# Substitutions in a minibinder against a Chromatiales nucleotidyltransferase domain

Target, a nucleotidyltransferase domain-containing protein from Chromatiales: MKANRCAPPDLAALAAAVRPLAGRYAWRLVVLFGSVARDGRGRDLDLAVLPRVEPDLLEQGRWWSDLDALVPGIALDLLVLGPATSPLTRFEVMREGRCLFEDTVGLFDREQDRAFFLYADTQWIRDRMRELGHGRGQD

Starting minibinder, 68 residues: MLTPEERIAFARATAQNAKELLDSIDFTDPEEAEITTAWIKRLLRRAVRYSSGLREEADYILEELEAR

Co-folded model of the target and the binder:
Amino acid sequence: MKANRCAPPDLAALAAAVRPLAGRYAWRLVVLFGSVARDGRGRDLDLAVLPRVEPDLLEQGRWWSDLDALVPGIALDLLVLGPATSPLTRFEVMREGRCLFEDTVGLFDREQDRAFFLYADTQWIRDRMRELGHGRGQD
Amino acid sequence: MLTPEERIAFARATAQNAKELLDSIDFTDPEEAEITTAWIKRLLRRAVRYSSGLREEADYILEELEAR
């Protein structure tokens, strides 16, 4: 095992390398998240992709393979965002994420705002249900 | 900040995706099978990272993957 030259990725170089794939696969947003985004290093490179067209799981593997080839010195995790992605998952990606690609100016900012709103809204509902603890059977 | 319950829910959903992918893989296409196998392993690693309690389930899925 040869792990002696594992340096944090150059984010500008990664964003440039991601751009052709984003065009090829019609990705709207690519976000670096997780420990590399937060701390500048980690065991895995976590990327989230918001696509224009939702892929099946096999296509996600193809996207993963192409992205993984761009970063041979670190293991790549790919998370694909879609309509079924839970508010907590979106929040995990967006709260400290770094935008590598957006197809429309301001998209990342809007997705951050949406993730925060949905997470906070979900928390408000749970808090209200606890306050109303005698309202069994609703919901 | 994610609660423990939210982390577990994410981890379970990730492991479920890995299991669905195992059921969808075409082992007669060796290039796609290799890529998809590696992707399943990545998903399982992520699931265990978010909830270590899923280690046994992840190992079971890996055994099924190896047995096909």

The target site includes a helical face (L57, L58, Q60, G61, W64, S65), a strand (L76 to L79) whose D77 forms an acidic patch with loop residue D44, and further helical residues L88, E92 and R126. The binder meets it through its N-terminus and first two helices.

All structures and binding effects here are computed predictions, not experimental findings. Each round modifies the best design so far, and its substitutions carry forward only if the variant ranks higher.

## Round 1: I35V and A67E

Binder I35, in helix 2, rests against target S65, while A67, in helix 3, has no stable target contact. Applied to this binder, I35V and A67E are predicted to be detrimental to binding. The variant cannot be placed reliably. Valine's shorter side chain may weaken packing, though neither substitution is tested alone.

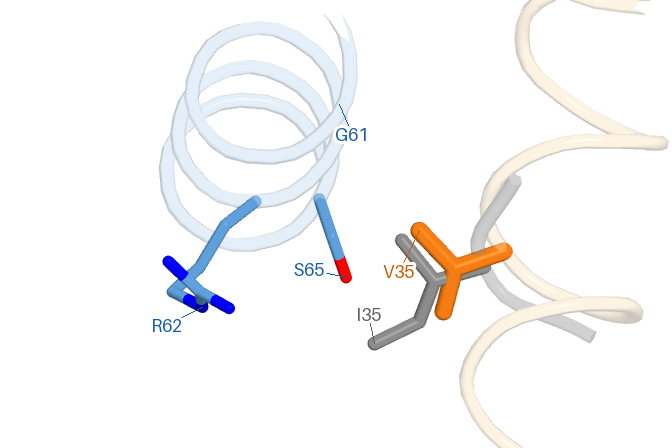
I35V near target G61, R62 and S65, with the old side chain gray, the new one orange and target residues blue. Here and below, any dashes link polar atoms that lie close in one sampled model; a bond that most other predictions lack is treated as absent in the text.

## Round 2: N17D and E34R

Binder N17, in helix 1, touches target L57, and E34, in helix 2, has no consistent partner. After N17D and E34R, the binder shows a large predicted gain in affinity, and both are kept.

D17 still touches target L57 and R34 gains no partner, so local contacts do not explain the gain. Elsewhere, binder M1 adds a backbone hydrogen bond to target E92, and binder R45 a salt bridge to target D44, suggesting better overall seating.

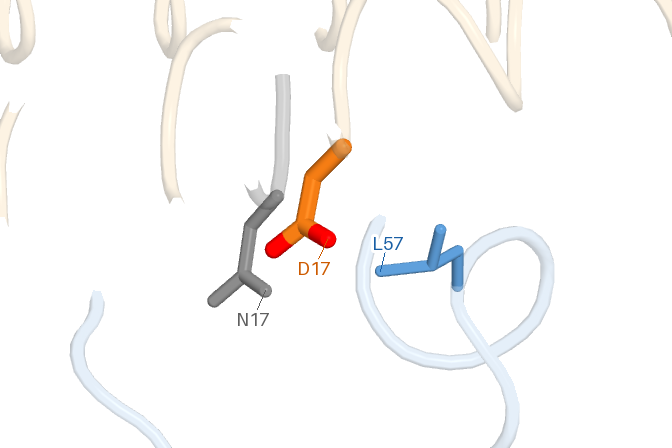
N17D beside target L57.

## Round 3: F10M and R45M

Binder F10, in helix 1, lies against target L79, and R45, in helix 2, pairs with target D44. With methionine at both positions, modelled binding worsens sharply. No dependable binding mode emerges, perhaps because an aromatic ring and a salt bridge disappear together.

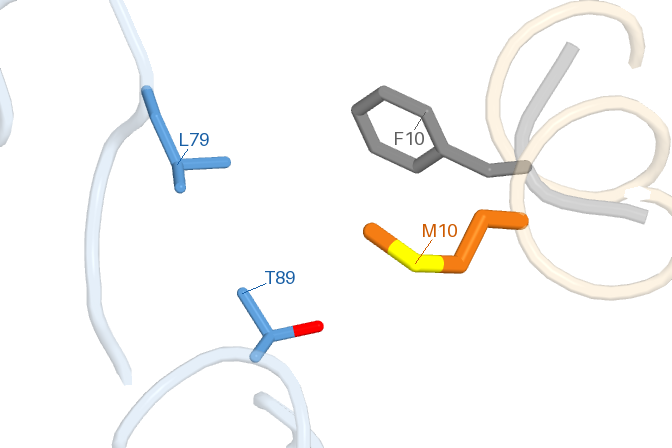
F10M near target L79 and T89.

## Round 4: E6D and R49L

Binder E6, in helix 1, contacts target L88, while R49, in helix 2, forms salt bridges with target D44, D46 and D77. The predicted effect of E6D and R49L, judged against the best design so far, is a large reduction in binding. The complex is uncertain, but leucine's inability to pair with the aspartates is a plausible cause.

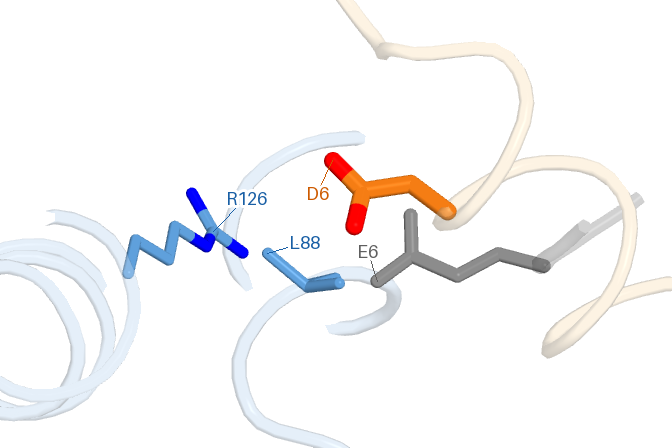
E6D near target L88 and R126.

## Round 5: E32Y and R42K

In helix 2, binder E32 grazes target L58 and R62. Binder R42 pairs with target D44 and D77, leans on W64 and hydrogen-bonds to the L76 backbone. Bearing E32Y and R42K, the binder is expected to bind much less strongly. Its placement is unresolved. Lysine keeps the charge but may not replace arginine's flat, hydrogen-bonding end group.

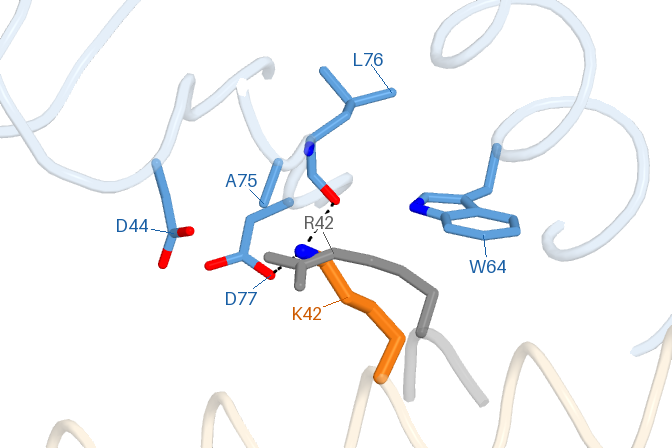
R42K among target D44, W64, L76 and D77.

## Round 6: M1E and F10W

Binder M1 makes a backbone hydrogen bond to target E92, and F10 touches target L79. M1E and F10W are predicted to be highly detrimental. No reliable complex results: glutamate might repel target E92, or tryptophan might crowd target L79.

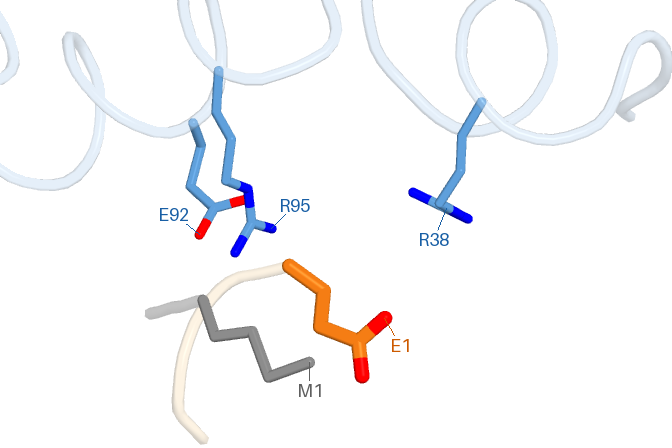
M1E near target R38, E92 and R95.

## Round 7: L21N and I35T

Binder L21, in helix 1, sits against target L57 and L58, and I35 against target S65. After L21N and I35T, the binder shows a large loss in computed affinity. Its position is doubtful, plausibly because both substitutions put polar groups where hydrocarbon meets the target helix.

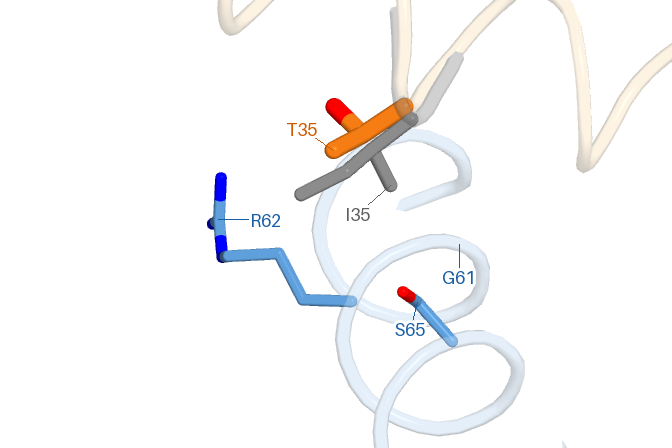
I35T near target G61, R62 and S65, with the variant overlaid on the earlier design's pose.

## Round 8: E32D, R42E and R46E

Binder E32 skims target L58 and R62, and R42 bridges target D44 and D77. Binder R46, also in helix 2, pairs with target D77 and hydrogen-bonds to the L78 backbone. With these substitutions, predicted binding worsens greatly. No trustworthy arrangement appears, consistent with the new glutamates being repelled by the acidic patch.

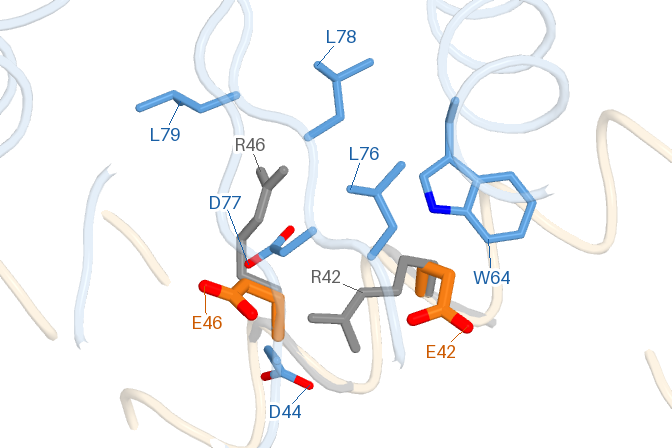
R42E and R46E near target D44, W64, D77 and L78, overlaid on the earlier design's pose.

## Round 9: T14S and D17Q

In helix 1, binder T14 has no lasting target contact, and D17 touches target L57. The computed effect of T14S and D17Q on binding is a large reduction. The variant has no well-defined placement, and the earlier contacts do not explain why.

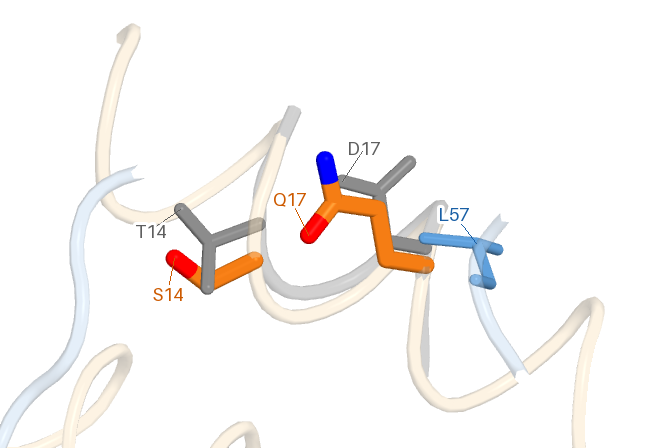
D17Q and T14S with target L57.

## Round 10: M1S, W39Y and R42F

Binder M1 hydrogen-bonds to target E92. W39 covers target Q60, G61 and W64 and bonds to the L57 backbone, while R42 engages target D44, W64, L76 and D77. Bearing M1S, W39Y and R42F, the binder is predicted to bind more strongly, and all three carry forward.

Y39 covers the same surface and hydrogen-bonds to target Q60. F42 lies against target W64 and D77, and S1 brushes target L88 and E92. The gain comes despite losing R42's salt bridges and the contacts of binder E6, F10 and R49 with target L88, L79 and D46, respectively. Better aromatic packing around target W64 may compensate, but no substitution is isolated.

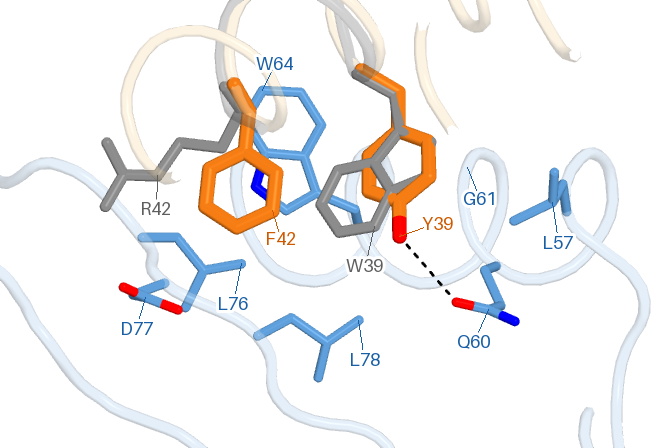
W39Y and R42F near target Q60, G61, W64 and D77.

## Round 11: L2M, R45N and R49N

Binder L2, in the N-terminal loop, touches target L88. R45 pairs with target D44, and R49 with target D44 and D77. Together, these substitutions are predicted to be very detrimental. None of the new residues holds a steady target contact. Short, neutral asparagine cannot form the salt bridges, which likely accounts for much of the loss.

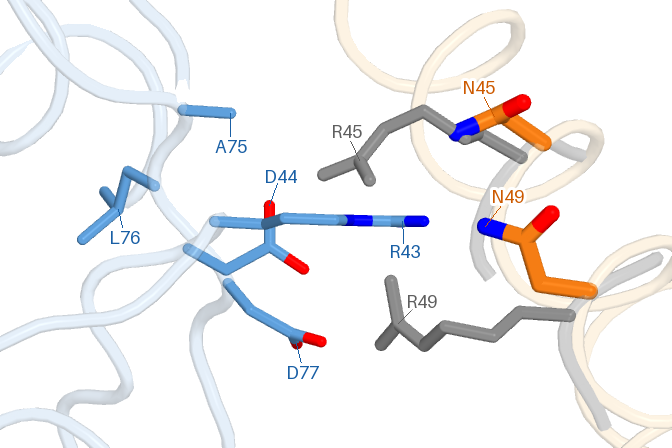
R49N and R45N near target D44 and D77.

## Round 12: I35W, F42V and R49H

Binder I35 meets target S65, F42 meets target W64 and D77, and R49 bridges target D44 and D77. After I35W, F42V and R49H, predicted affinity falls far below that of the best design so far. The binder cannot be positioned with confidence. Added bulk at 35, a lost ring at 42 and reduced charge at 49 could each contribute.

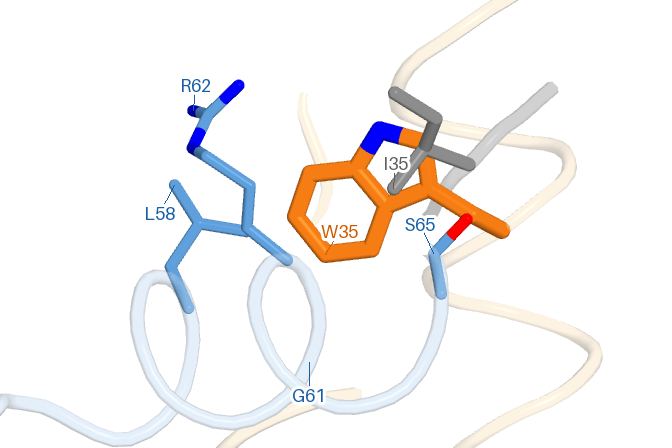
I35W near target L58, G61, R62 and S65.

## Round 13: D17I, L21W and I35N

Binder D17 touches target L57, L21 touches target L57 and L58, and I35 touches target S65. With all three replaced, modelled binding worsens markedly. The geometry is uncertain, but tryptophan may be too large for the leucine patch, and asparagine too polar to replace isoleucine.

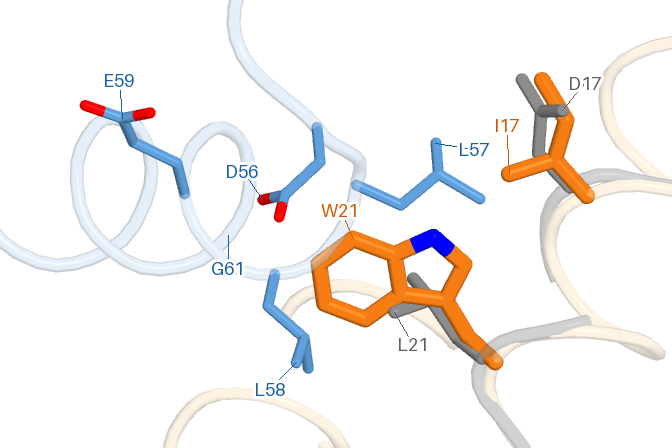
L21W and D17I near target L57 and L58, overlaid on the earlier design's pose.

## Round 14: E5K, A38V and F42K

Binder E5, in helix 1, only grazes target R136. Binder A38 and F42 both contact target W64, with F42 also reaching target D77. The expected effect of these substitutions on binding is a steep reduction. No clear binding mode remains, possibly because valine crowds target W64 while lysine removes its aromatic partner.

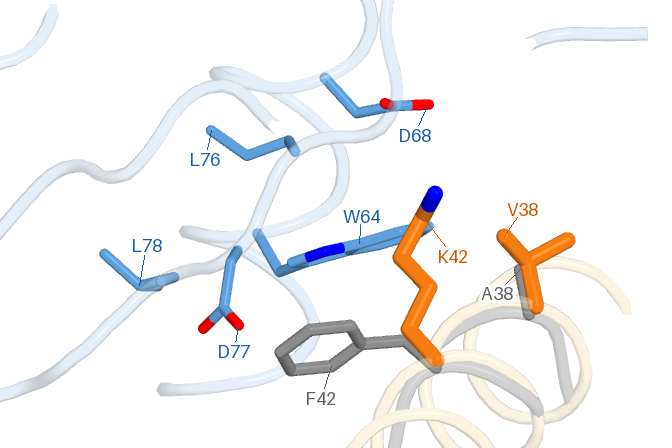
F42K and A38V near target W64 and D77, overlaid on the earlier design's pose.

## Round 15: L2M and T36G

Binder L2 rests on target L88, and T36, in helix 2, lightly touches target L58. Bearing L2M and T36G, the binder is predicted to bind more strongly, and both are retained.

M2 and G36 keep those same contacts. Binder E32 now settles against target L58 and binder I35 shifts from target S65 to G61, while binder A38 leaves target W64. Removing the threonine side chain may let helix 2 reseat, though methionine could contribute too. L2M's presence here also suggests that the arginine replacements drive the loss in round 11.

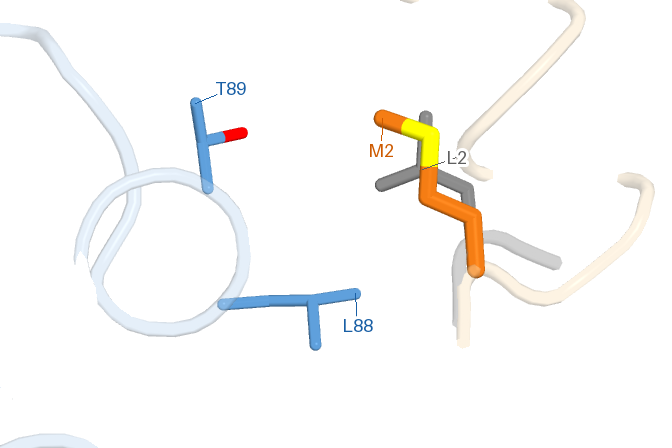
L2M near target L88 and T89.

## Round 16: E6Q, L21K and Y39N

Binder E6 pairs with target R126, and L21 contacts target L57 and L58. Y39 hydrogen-bonds to target Q60 and covers G61 and W64. Applied together, the substitutions are predicted to be strongly detrimental. The complex is poorly defined, perhaps because a salt bridge, a hydrophobic contact and an aromatic ring are all removed.

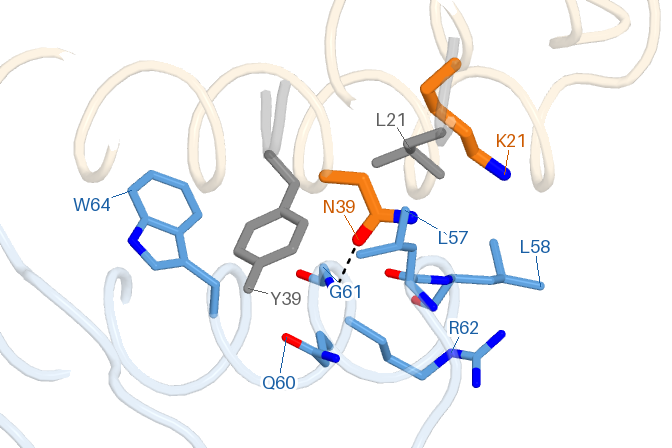
Y39N and L21K near target L57, L58, Q60 and W64.

## Round 17: E32W and R45F

Binder E32 lies against target L58, while R45 now only brushes target W64. After E32W and R45F, the binder shows a large predicted loss in affinity. It finds no reliable placement. The bulky rings may disturb the seating of helix 2, but the earlier contacts offer little explanation.

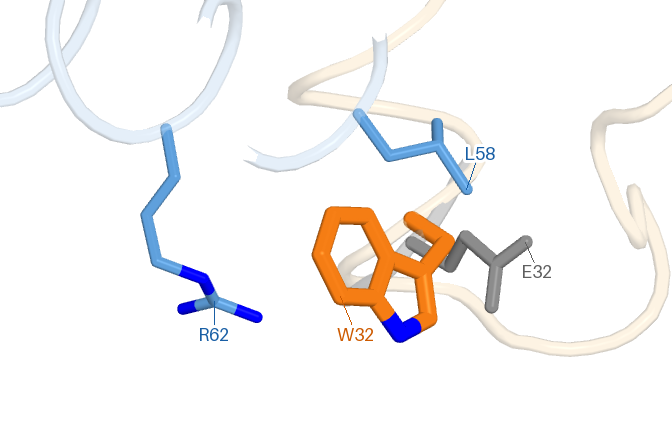
E32W near target L58 and R62.

## Round 18: E5V, L21F and F42T

Binder E5 has no stable partner, L21 meets target L57 and L58, and F42 meets target W64 and D77. With these substitutions, computed binding worsens substantially.

V5 remains unengaged, F21 keeps both leucine contacts, and T42 touches only target W64. Binder E6, F10 and R46 gain packing against target L88, L79 and D77, respectively, without offsetting the loss. The missing ring at 42 is a plausible cause, although F21 may also fit less well.

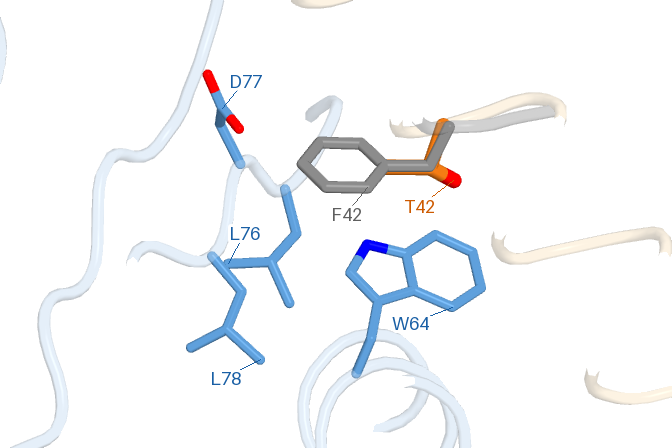
F42T near target W64 and D77.

## The final design and what the target favors

The best design overall comes from round 15: SMTPEERIAFARATAQDAKELLDSIDFTDPEEARIGTAYIKFLLRRAVRYSSGLREEADYILEELEAR

It carries M1S, L2M, N17D, E34R, T36G, W39Y and R42F. Its interface is confidently modelled, and its predicted binding is far better than the starting design's.

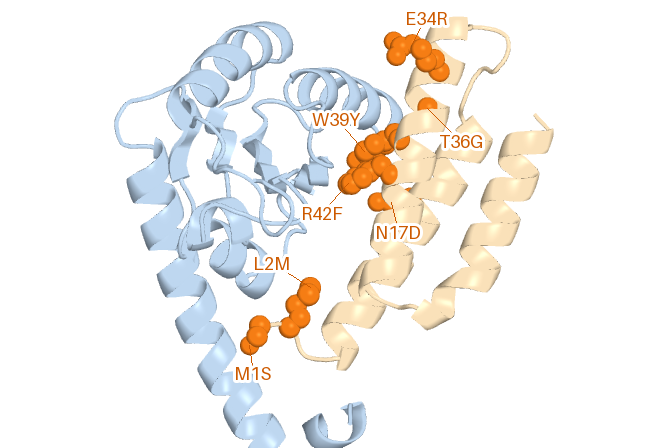
The final complex, with the target pale blue, the binder pale orange and side chains that differ from the start as orange spheres.

Because every round combines substitutions, preferences at single positions are inferences. The predictions favor an interface carried by binder helix 2, with tyrosine at 39 and phenylalanine at 42 against target W64, and arginines at 46 and 49 facing the acidic patch at target D44 and D77. They also favor medium-sized aliphatic residues, binder L21 and I35, along the target helix from L57 to R62, with room for glycine at binder position 36. Around this core, binder S1, M2, E6, D17 and E32 meet target E92, L88, R126, L57 and L58, respectively.

The predictions argue against acidic or neutral replacements for the arginines facing the aspartates, polar or bulky aromatic residues at binder positions 21 and 35, small side chains at 39 and 42, and lysine at 42.